Fitting a nanobody to an ArnR1-like winged helix-turn-helix protein

A glycine in a loop, with only its backbone to offer a partner, is the most distinctive residue of this site on the ArnR1-like winged helix-turn-helix domain-containing protein of a Candidatus Bathyarchaeota archaeon. Nearby lie basic side chains and strands bearing leucine, isoleucine and glutamate.

The target sequence: MLSSKGKFSFQQRSRIDIIACILENSKGGSRKTKIIYKCNLSFSQFNLYRNYLAENGLLNVLELNDGAEIFEITDKGREFLKDYKRVKDALNEKRI

The starting binder, a nanobody: EVQLVESGGGLVQAGGSLRLSCVASGIDVSKSLIAWYRQPPGNERDWVATIVQDYIRYADSVKGRFTVSRDNAKNTLYLQMNSLEPEDTATYYCWDNDTDIWGQGTLVTVSS

Modelled complex:
Amino acid sequence: MLSSKGKFSFQQRSRIDIIACILENSKGGSRKTKIIYKCNLSFSQFNLYRNYLAENGLLNVLELNDGAEIFEITDKGREFLKDYKRVKDALNEKRI
Amino acid sequence: EVQLVESGGGLVQAGGSLRLSCVASGIDVSKSLIAWYRQPPGNERDWVATIVQDYIRYADSVKGRFTVSRDNAKNTLYLQMNSLEPEDTATYYCWDNDTDIWGQGTLVTVSS
Repeated sequence: MLSSKGKFSFQQRSRIDIIACILENSKGGSRKTKIIYKCNLSFSQFNLYRNYLAENGLLNVLELNDGAEIFEITDKGREFLKDYKRVKDALNEKRI
Repeated sequence: EVQLVESGGGLVQAGGSLRLSCVASGIDVSKSLIAWYRQPPGNERDWVATIVQDYIRYADSVKGRFTVSRDNAKNTLYLQMNSLEPEDTATYYCWDNDTDIWGQGTLVTVSS
């Protein structure tokens, strides 16, 4: 999509950009609300991505004794981030 | 106001040990998700370890050498670093997940 200035611009994040943001912000573990804040997500968006990422082995969900959840990147998720970085670098695009 | 203050850094020979402290105020360390990060000279901050309640996690590079512990009465976290290597040289920070507050850092230098 061209902008009004005639240059190519991205107005919305891709699914892959959102996944990378969630994984980046779960490297040392994180609470749901922190990831939502950092990645500018709604609760419903986060739940969809979280379910997808957990099902595909990219994200662990750790349940604490009081029922609170901690989200933690897996080794597969770390490999995804390395591949994401290489793709973005090859396209000379800003990483999230 | 939330404050995290790291201390205990210094110069140590390879194979040695150091114990870092993170004194917290304005948050309750017994309920907080707090992490240790480190920033080697000229590099980005790297995750080291996380503690939340009774759950503790370590980066692969420090497993078996570093131990996190908590003293709830002093509202303080500790990072016990054993078998130190030159690549452990960094400024060490504690960080609170909920508030996004960082401490000022404490420098650890490991000489060969």

Nothing here is measured experimentally; structures and outcomes alike are computational predictions. Numbering runs sequentially along each chain and follows no antibody scheme.

At the start, the binder's W47 and T50 meet that glycine, target G28, while its CDR2 loop reaches target L64, D66, I70 and E72. CDR1 and CDR3 gather around target S30 and R31, with CDR3 extending to target K34 and K38. Each variant is made from the incumbent, the best design so far, and every swap is in the binder.

Compared with the starting design, does D100N improve predicted binding? Prediction: No, binding declines. In CDR3, D100 forms salt bridges with target K34 and K38, whereas neutral asparagine hardly reaches either lysine. Binder N97 also loses its hydrogen bond to the backbone of target R31. In this setting the negative charge probably helps, and the starting design stays.

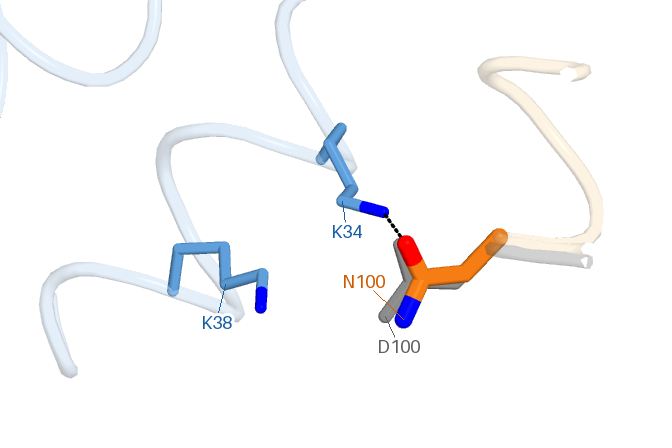
D100N is shown beside target K34 and K38, with the old side chain gray, the new one orange and target residues blue. The close-ups each come from a single predicted structure, whose polar contacts are dashed; the text goes by what most predictions agree on, which may be fewer bonds.

Y55L/D100T would impair modelled recognition of the target. True? Prediction: Not true; recognition improves, and this variant becomes the incumbent. In CDR2, Y55 rests on target L64, while leucine covers both L62 and L64. T100 gives up the salt bridges but still touches target K34. A better match between aliphatic side chains may explain the gain, though neither swap is tested alone.

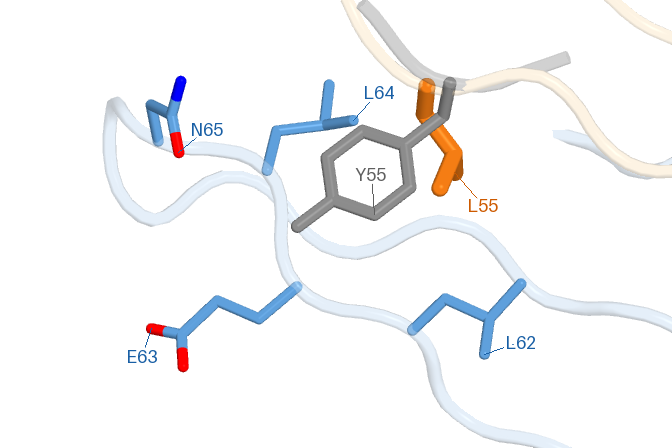
Y55L is shown with target L62, E63, L64 and N65.

Is T50H likely to make the binder stickier? Prediction: No, likely far less sticky. T50, in CDR2, lies against target G28 and hydrogen-bonds to its backbone. Histidine keeps both interactions and also reaches target E72, so the contacts do not explain the loss. The ring may be awkward to fit so close to the target's backbone.

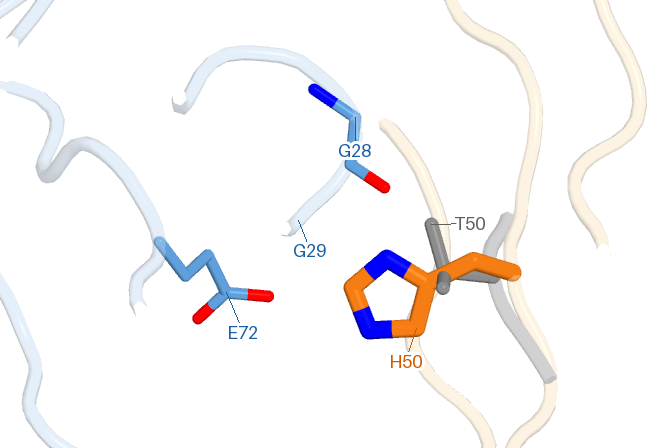
T50H is shown with target G28, G29 and E72.

What is your best estimate: does L33E strengthen, weaken or preserve binding? Prediction: It weakens binding greatly, by this estimate. L33, in CDR1, nestles against target G29, S30 and I70, and with glutamate the binder has no reliable placement. Burying a charge beside isoleucine, with no partner to offset it, is a plausible cost.

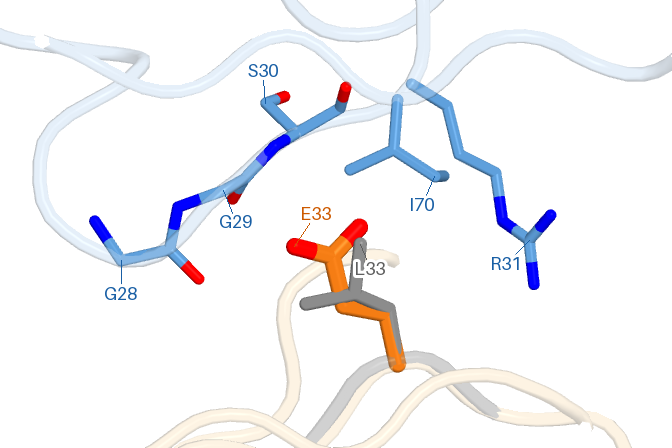
L33E, laid onto the earlier design's pose, is shown with target G28, G29, S30, R31 and I70.

Against the incumbent, does the D98E variant have better predicted binding? Prediction: Yes, binding improves, and the swap is carried forward. In CDR3, D98 makes a salt bridge with target R31 and a backbone hydrogen bond to target K34; the longer glutamate keeps only the latter. Binder T100 also slips off K34. The local contacts thus leave the gain unexplained, but binder D54 now meets target N65 and binder L55 meets target I70, suggesting that CDR2 settles more snugly.

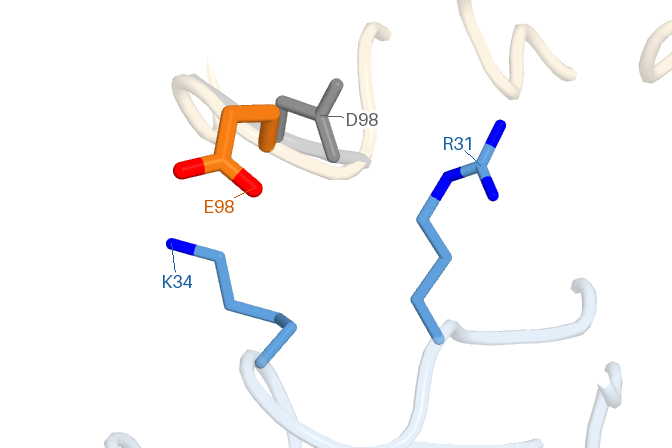
D98E is shown with target R31 and K34.

L55G would impair modelled recognition. True? Prediction: True, and severely. L55 sits among target L62, L64 and I70, and the glycine variant cannot be placed with confidence. Removing the side chain probably leaves this hydrophobic patch uncovered and may also loosen CDR2.

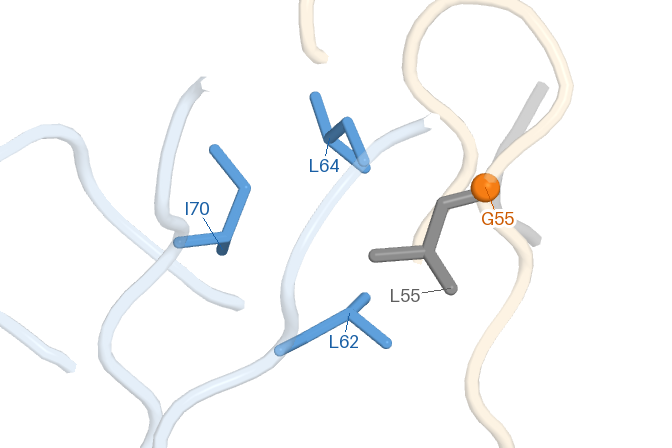
L55G is shown with target L62, L64 and I70.

Would you expect T50G/N97G to make the binder stickier? Prediction: No, likely much less sticky. T50 hydrogen-bonds to the backbone of target G28, and N97, in CDR3, to target S30 and the backbone of R31. With both side chains gone, no dependable complex emerges. Either loss, or the added flexibility, could be responsible.

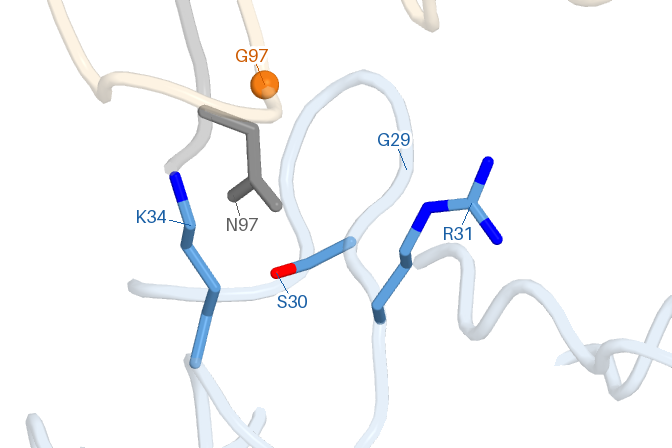
N97G is shown with target G29, S30, R31 and K34.

By your estimate, does K31T/N97K strengthen, weaken or preserve binding? Prediction: It strengthens binding, and the pair joins the incumbent. In CDR1, T31 keeps the backbone hydrogen bond that K31 makes to target R31. K97 stays against target S30 but trades asparagine's hydrogen bonds for new ones to the backbone of target N25, K27 and G29. Lysine's long reach and charged tip suit a cluster of carbonyl oxygens, which may explain the gain, although this variant does not separate the swaps. Meanwhile, binder L33 loses contact with target I70, and binder Y37 loses a hydrogen bond to target G28.

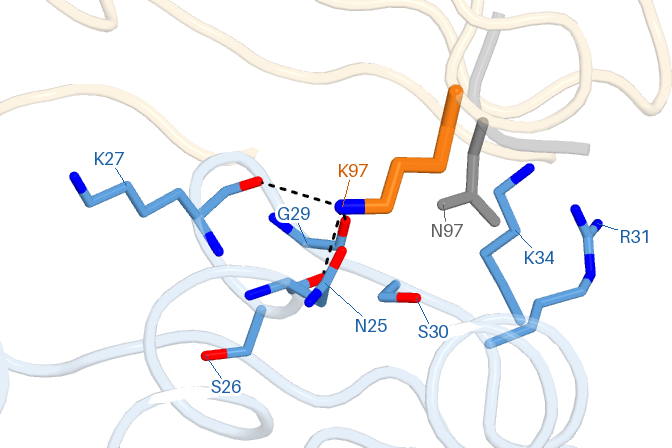
N97K is shown with target N25, S26, K27, G29, S30, R31 and K34.

Does T31K/Q53N improve on the incumbent's predicted binding? Prediction: No, binding declines. Q53, in CDR2, hydrogen-bonds to target R31 and D66 while leaning on L64; asparagine retains only the L64 contact. The restored binder K31 loses the backbone bond to target R31. Asparagine may be too short to span the polar partners, but either swap could contribute.

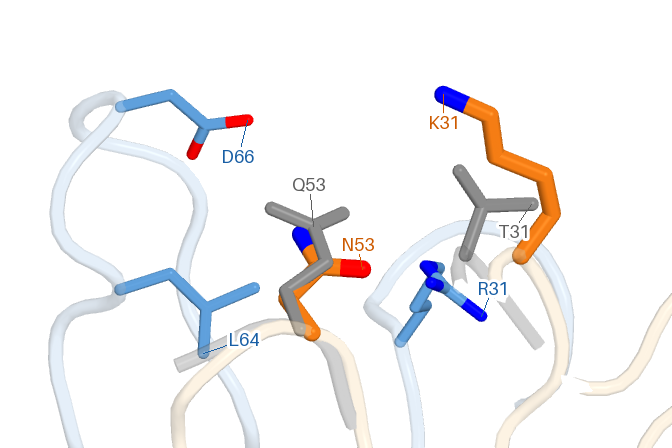
Q53N and T31K are shown with target R31, L64 and D66.

R57S would impair modelled recognition. True? Prediction: True, by a wide margin. R57, in CDR2, lies along target L62 and forms a salt bridge with target E72. Serine scarcely reaches either, suggesting that arginine's length and positive charge are both useful here.

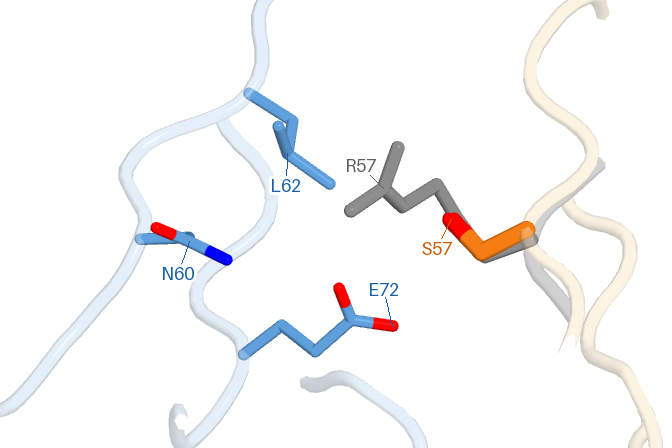
R57S is shown with target N60, L62 and E72.

Is D54L likely to give a stickier binder? Prediction: No, likely a far less sticky one. D54, in CDR2, touches target L64 and hydrogen-bonds to both the side chain and backbone of target N65. Leucine's side chain cannot make such bonds, which may be why the variant finds no convincing fit.

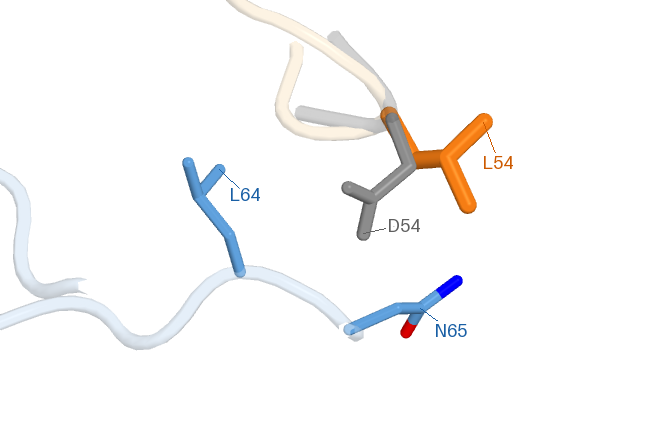
D54L, laid onto the earlier design's pose, is shown with target L64 and N65.

Would you estimate that S32G/T50D strengthens, weakens or preserves binding? Prediction: It weakens binding sharply. S32, in CDR1, only grazes target R31, while T50 holds the backbone of target G28. The variant's position on the target is uncertain. Aspartate cannot donate a hydrogen bond as threonine does, and glycine may slacken CDR1, but their effects cannot be separated.

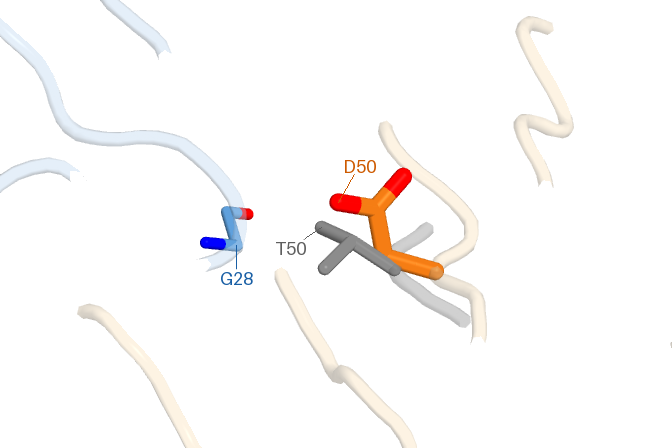
T50D is shown with target G28.

Set beside the incumbent, does L55H improve predicted binding? Prediction: No, binding declines steeply. Leucine's fit against target L62, L64 and I70 gives way to a complex too uncertain to read. Taken with the glycine variant, this suggests that the patch prefers an aliphatic side chain to either a gap or a polar ring.

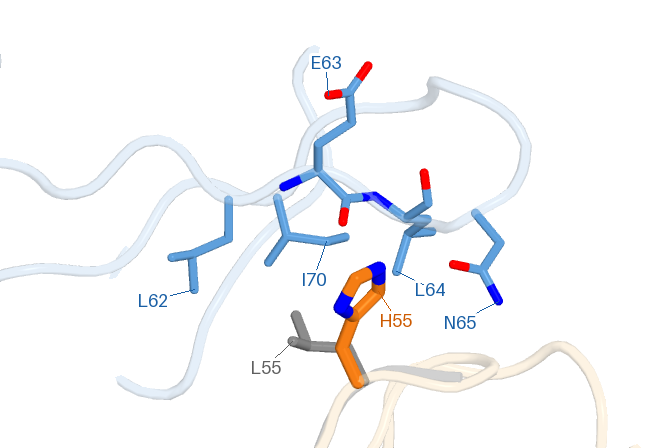
L55H, laid onto the earlier design's pose, is shown with target L62, E63, L64, N65 and I70.

T100D would impair modelled recognition. True? Prediction: Not true; recognition stays about level, and the incumbent keeps T100. Threonine only brushes target K34, and the restored aspartate makes no lasting contact, though binder L33 regains target I70. The original salt bridges do not return, so the value of this charge seems to depend on its neighbours, which have since changed.

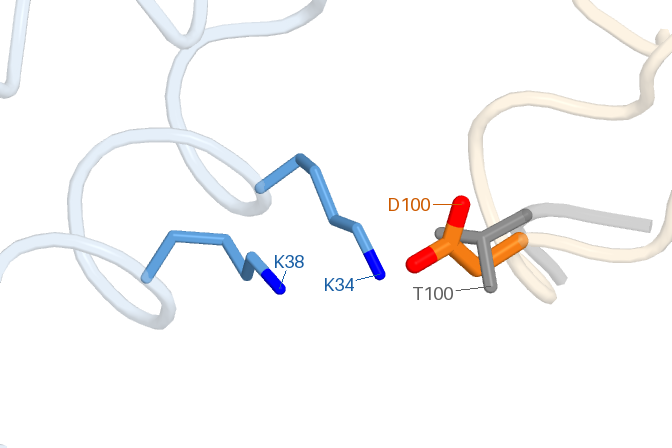
T100D is shown with target K34 and K38.

Is L33F/V52I likely to make the binder stickier? Prediction: No, likely far less sticky. F33 keeps leucine's contacts with target G29 and S30 and adds R31 and I70. In CDR2, however, I52 only skims target I70, where V52 sits firmly. Binder T31 and Q53 also lose their hydrogen bonds to target R31. The combined bulk may push neighbouring contacts apart.

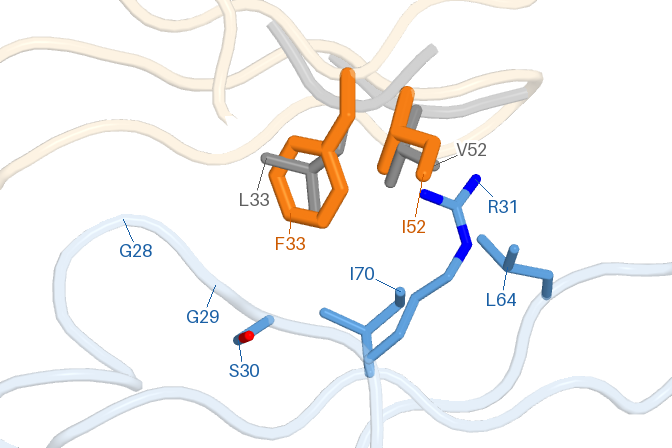
L33F and V52I are shown with target G28, G29, S30, R31, L64 and I70.

What is your estimate for T31Y/L33H: stronger, weaker or preserved binding? Prediction: Much weaker, by this estimate. T31 bonds through its backbone to target R31, and L33 lies against target G29 and S30. With rings at both positions, no trustworthy arrangement appears. Crowding in CDR1 or histidine's polarity could be the cause.

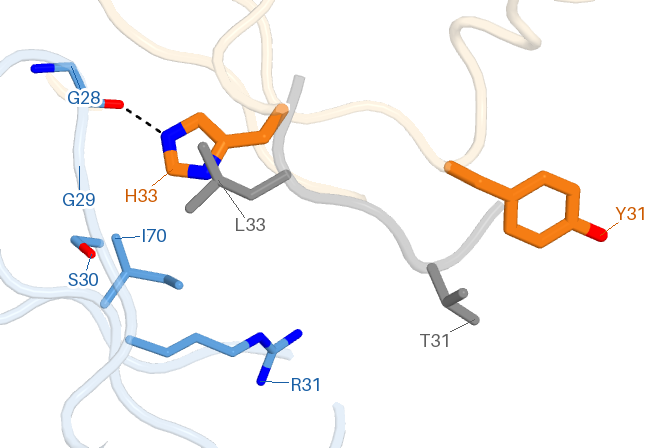
L33H and T31Y are shown with target G28, G29, S30, R31 and I70.

Compared with the incumbent, does R57W/K97G improve predicted binding? Prediction: No, binding declines greatly. W57 touches target L62, I70 and E72, but offers E72 a hydrogen bond in place of arginine's salt bridge. G97 makes a backbone bond to target K34 while losing lysine's hold on target N25, K27 and G29. Binder Q53 also lets go of target R31, L64 and D66. The new contacts apparently cannot repay these combined losses.

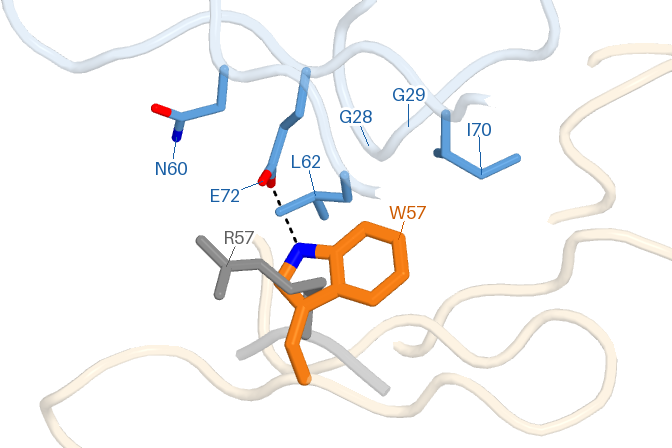
R57W is shown with target G28, G29, N60, L62, I70 and E72.

T31A/R57Y would impair modelled recognition. True? Prediction: True, and heavily. The incumbent links T31 to target R31 and R57 to target L62 and E72, whereas this variant has no reliable docking position. Alanine can still make a backbone bond, but tyrosine cannot supply a positive charge. That makes R57Y the likelier cause, an inference consistent with R57S.

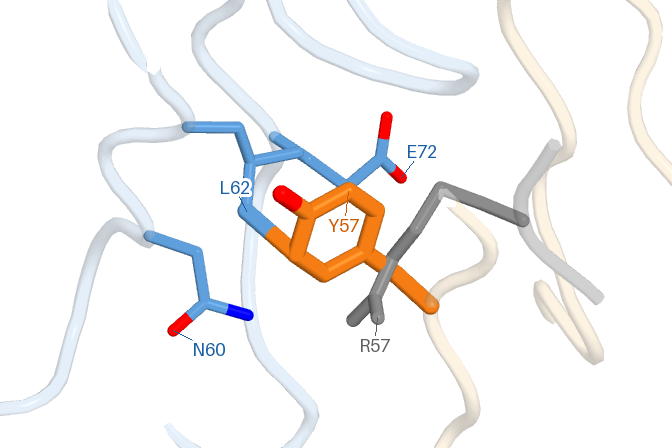
R57Y is shown with target N60, L62 and E72.

Would you expect L33W/T50V to make the binder stickier? Prediction: No, likely much less sticky. L33 and T50 together cover target G28, G29 and S30, and the variant yields no credible fit. Tryptophan may crowd this loop, while valine keeps threonine's shape but lacks its hydroxyl. Either could account for the loss.

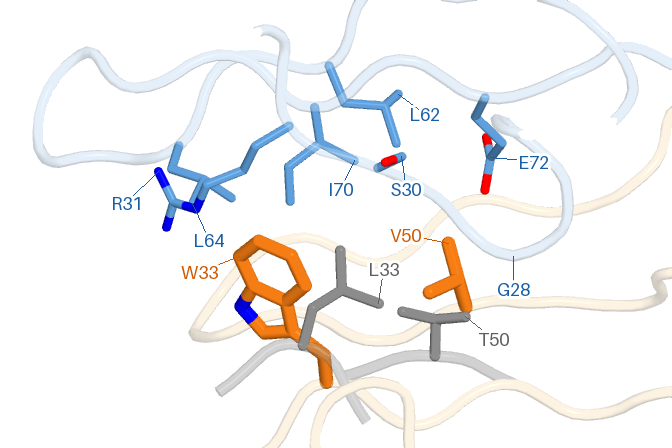
L33W and T50V are shown with target G28, S30, R31, L62, L64, I70 and E72.

The best design overall carries K31T/Y55L/N97K/D98E/D100T. It is predicted to bind far better than the start, and its interface is modelled with confidence.

Its sequence: EVQLVESGGGLVQAGGSLRLSCVASGIDVSTSLIAWYRQPPGNERDWVATIVQDLIRYADSVKGRFTVSRDNAKNTLYLQMNSLEPEDTATYYCWDKETTIWGQGTLVTVSS

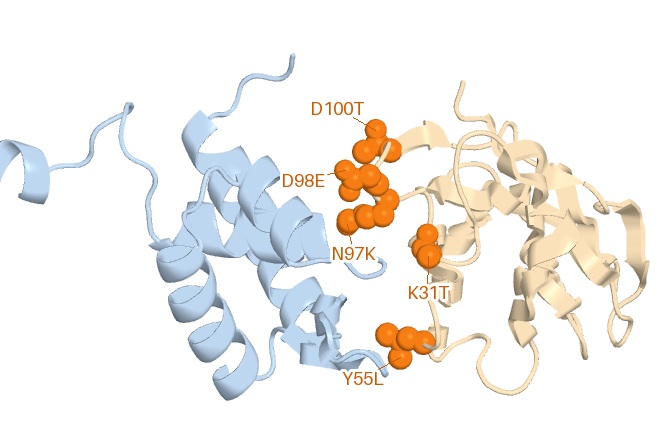
The whole final complex is shown with the target pale blue, the binder pale orange and the side chains that differ from the start as orange spheres.

What, then, does this target want? Along its strands, the predictions favor an aliphatic centre with polar edges. Binder L55 covers target L62, L64 and I70, with binder V52 beside it. Around them, the long, positive R57 pairs with target E72, the short, polar D54 bonds to target N65, and Q53 spans target R31 and D66.

At the glycine loop, the predictions favor side chains that engage backbone: a small hydroxyl-bearing T50 at target G28, K97 reaching target N25, K27 and G29, and a moderately sized, nonpolar L33 against target G29 and S30. Binder T31 and E98 add hydrogen bonds through their own backbones. The evidence for binder positions 31, 52, 53 and 97 comes only from paired swaps, and position 100 accepts threonine or aspartate in the final setting.

The predictions argue against charge, and probably bulky rings, at binder position 33, and against replacing T50, putting glycine or histidine at 55, making 54 hydrophobic or removing the positive charge at 57.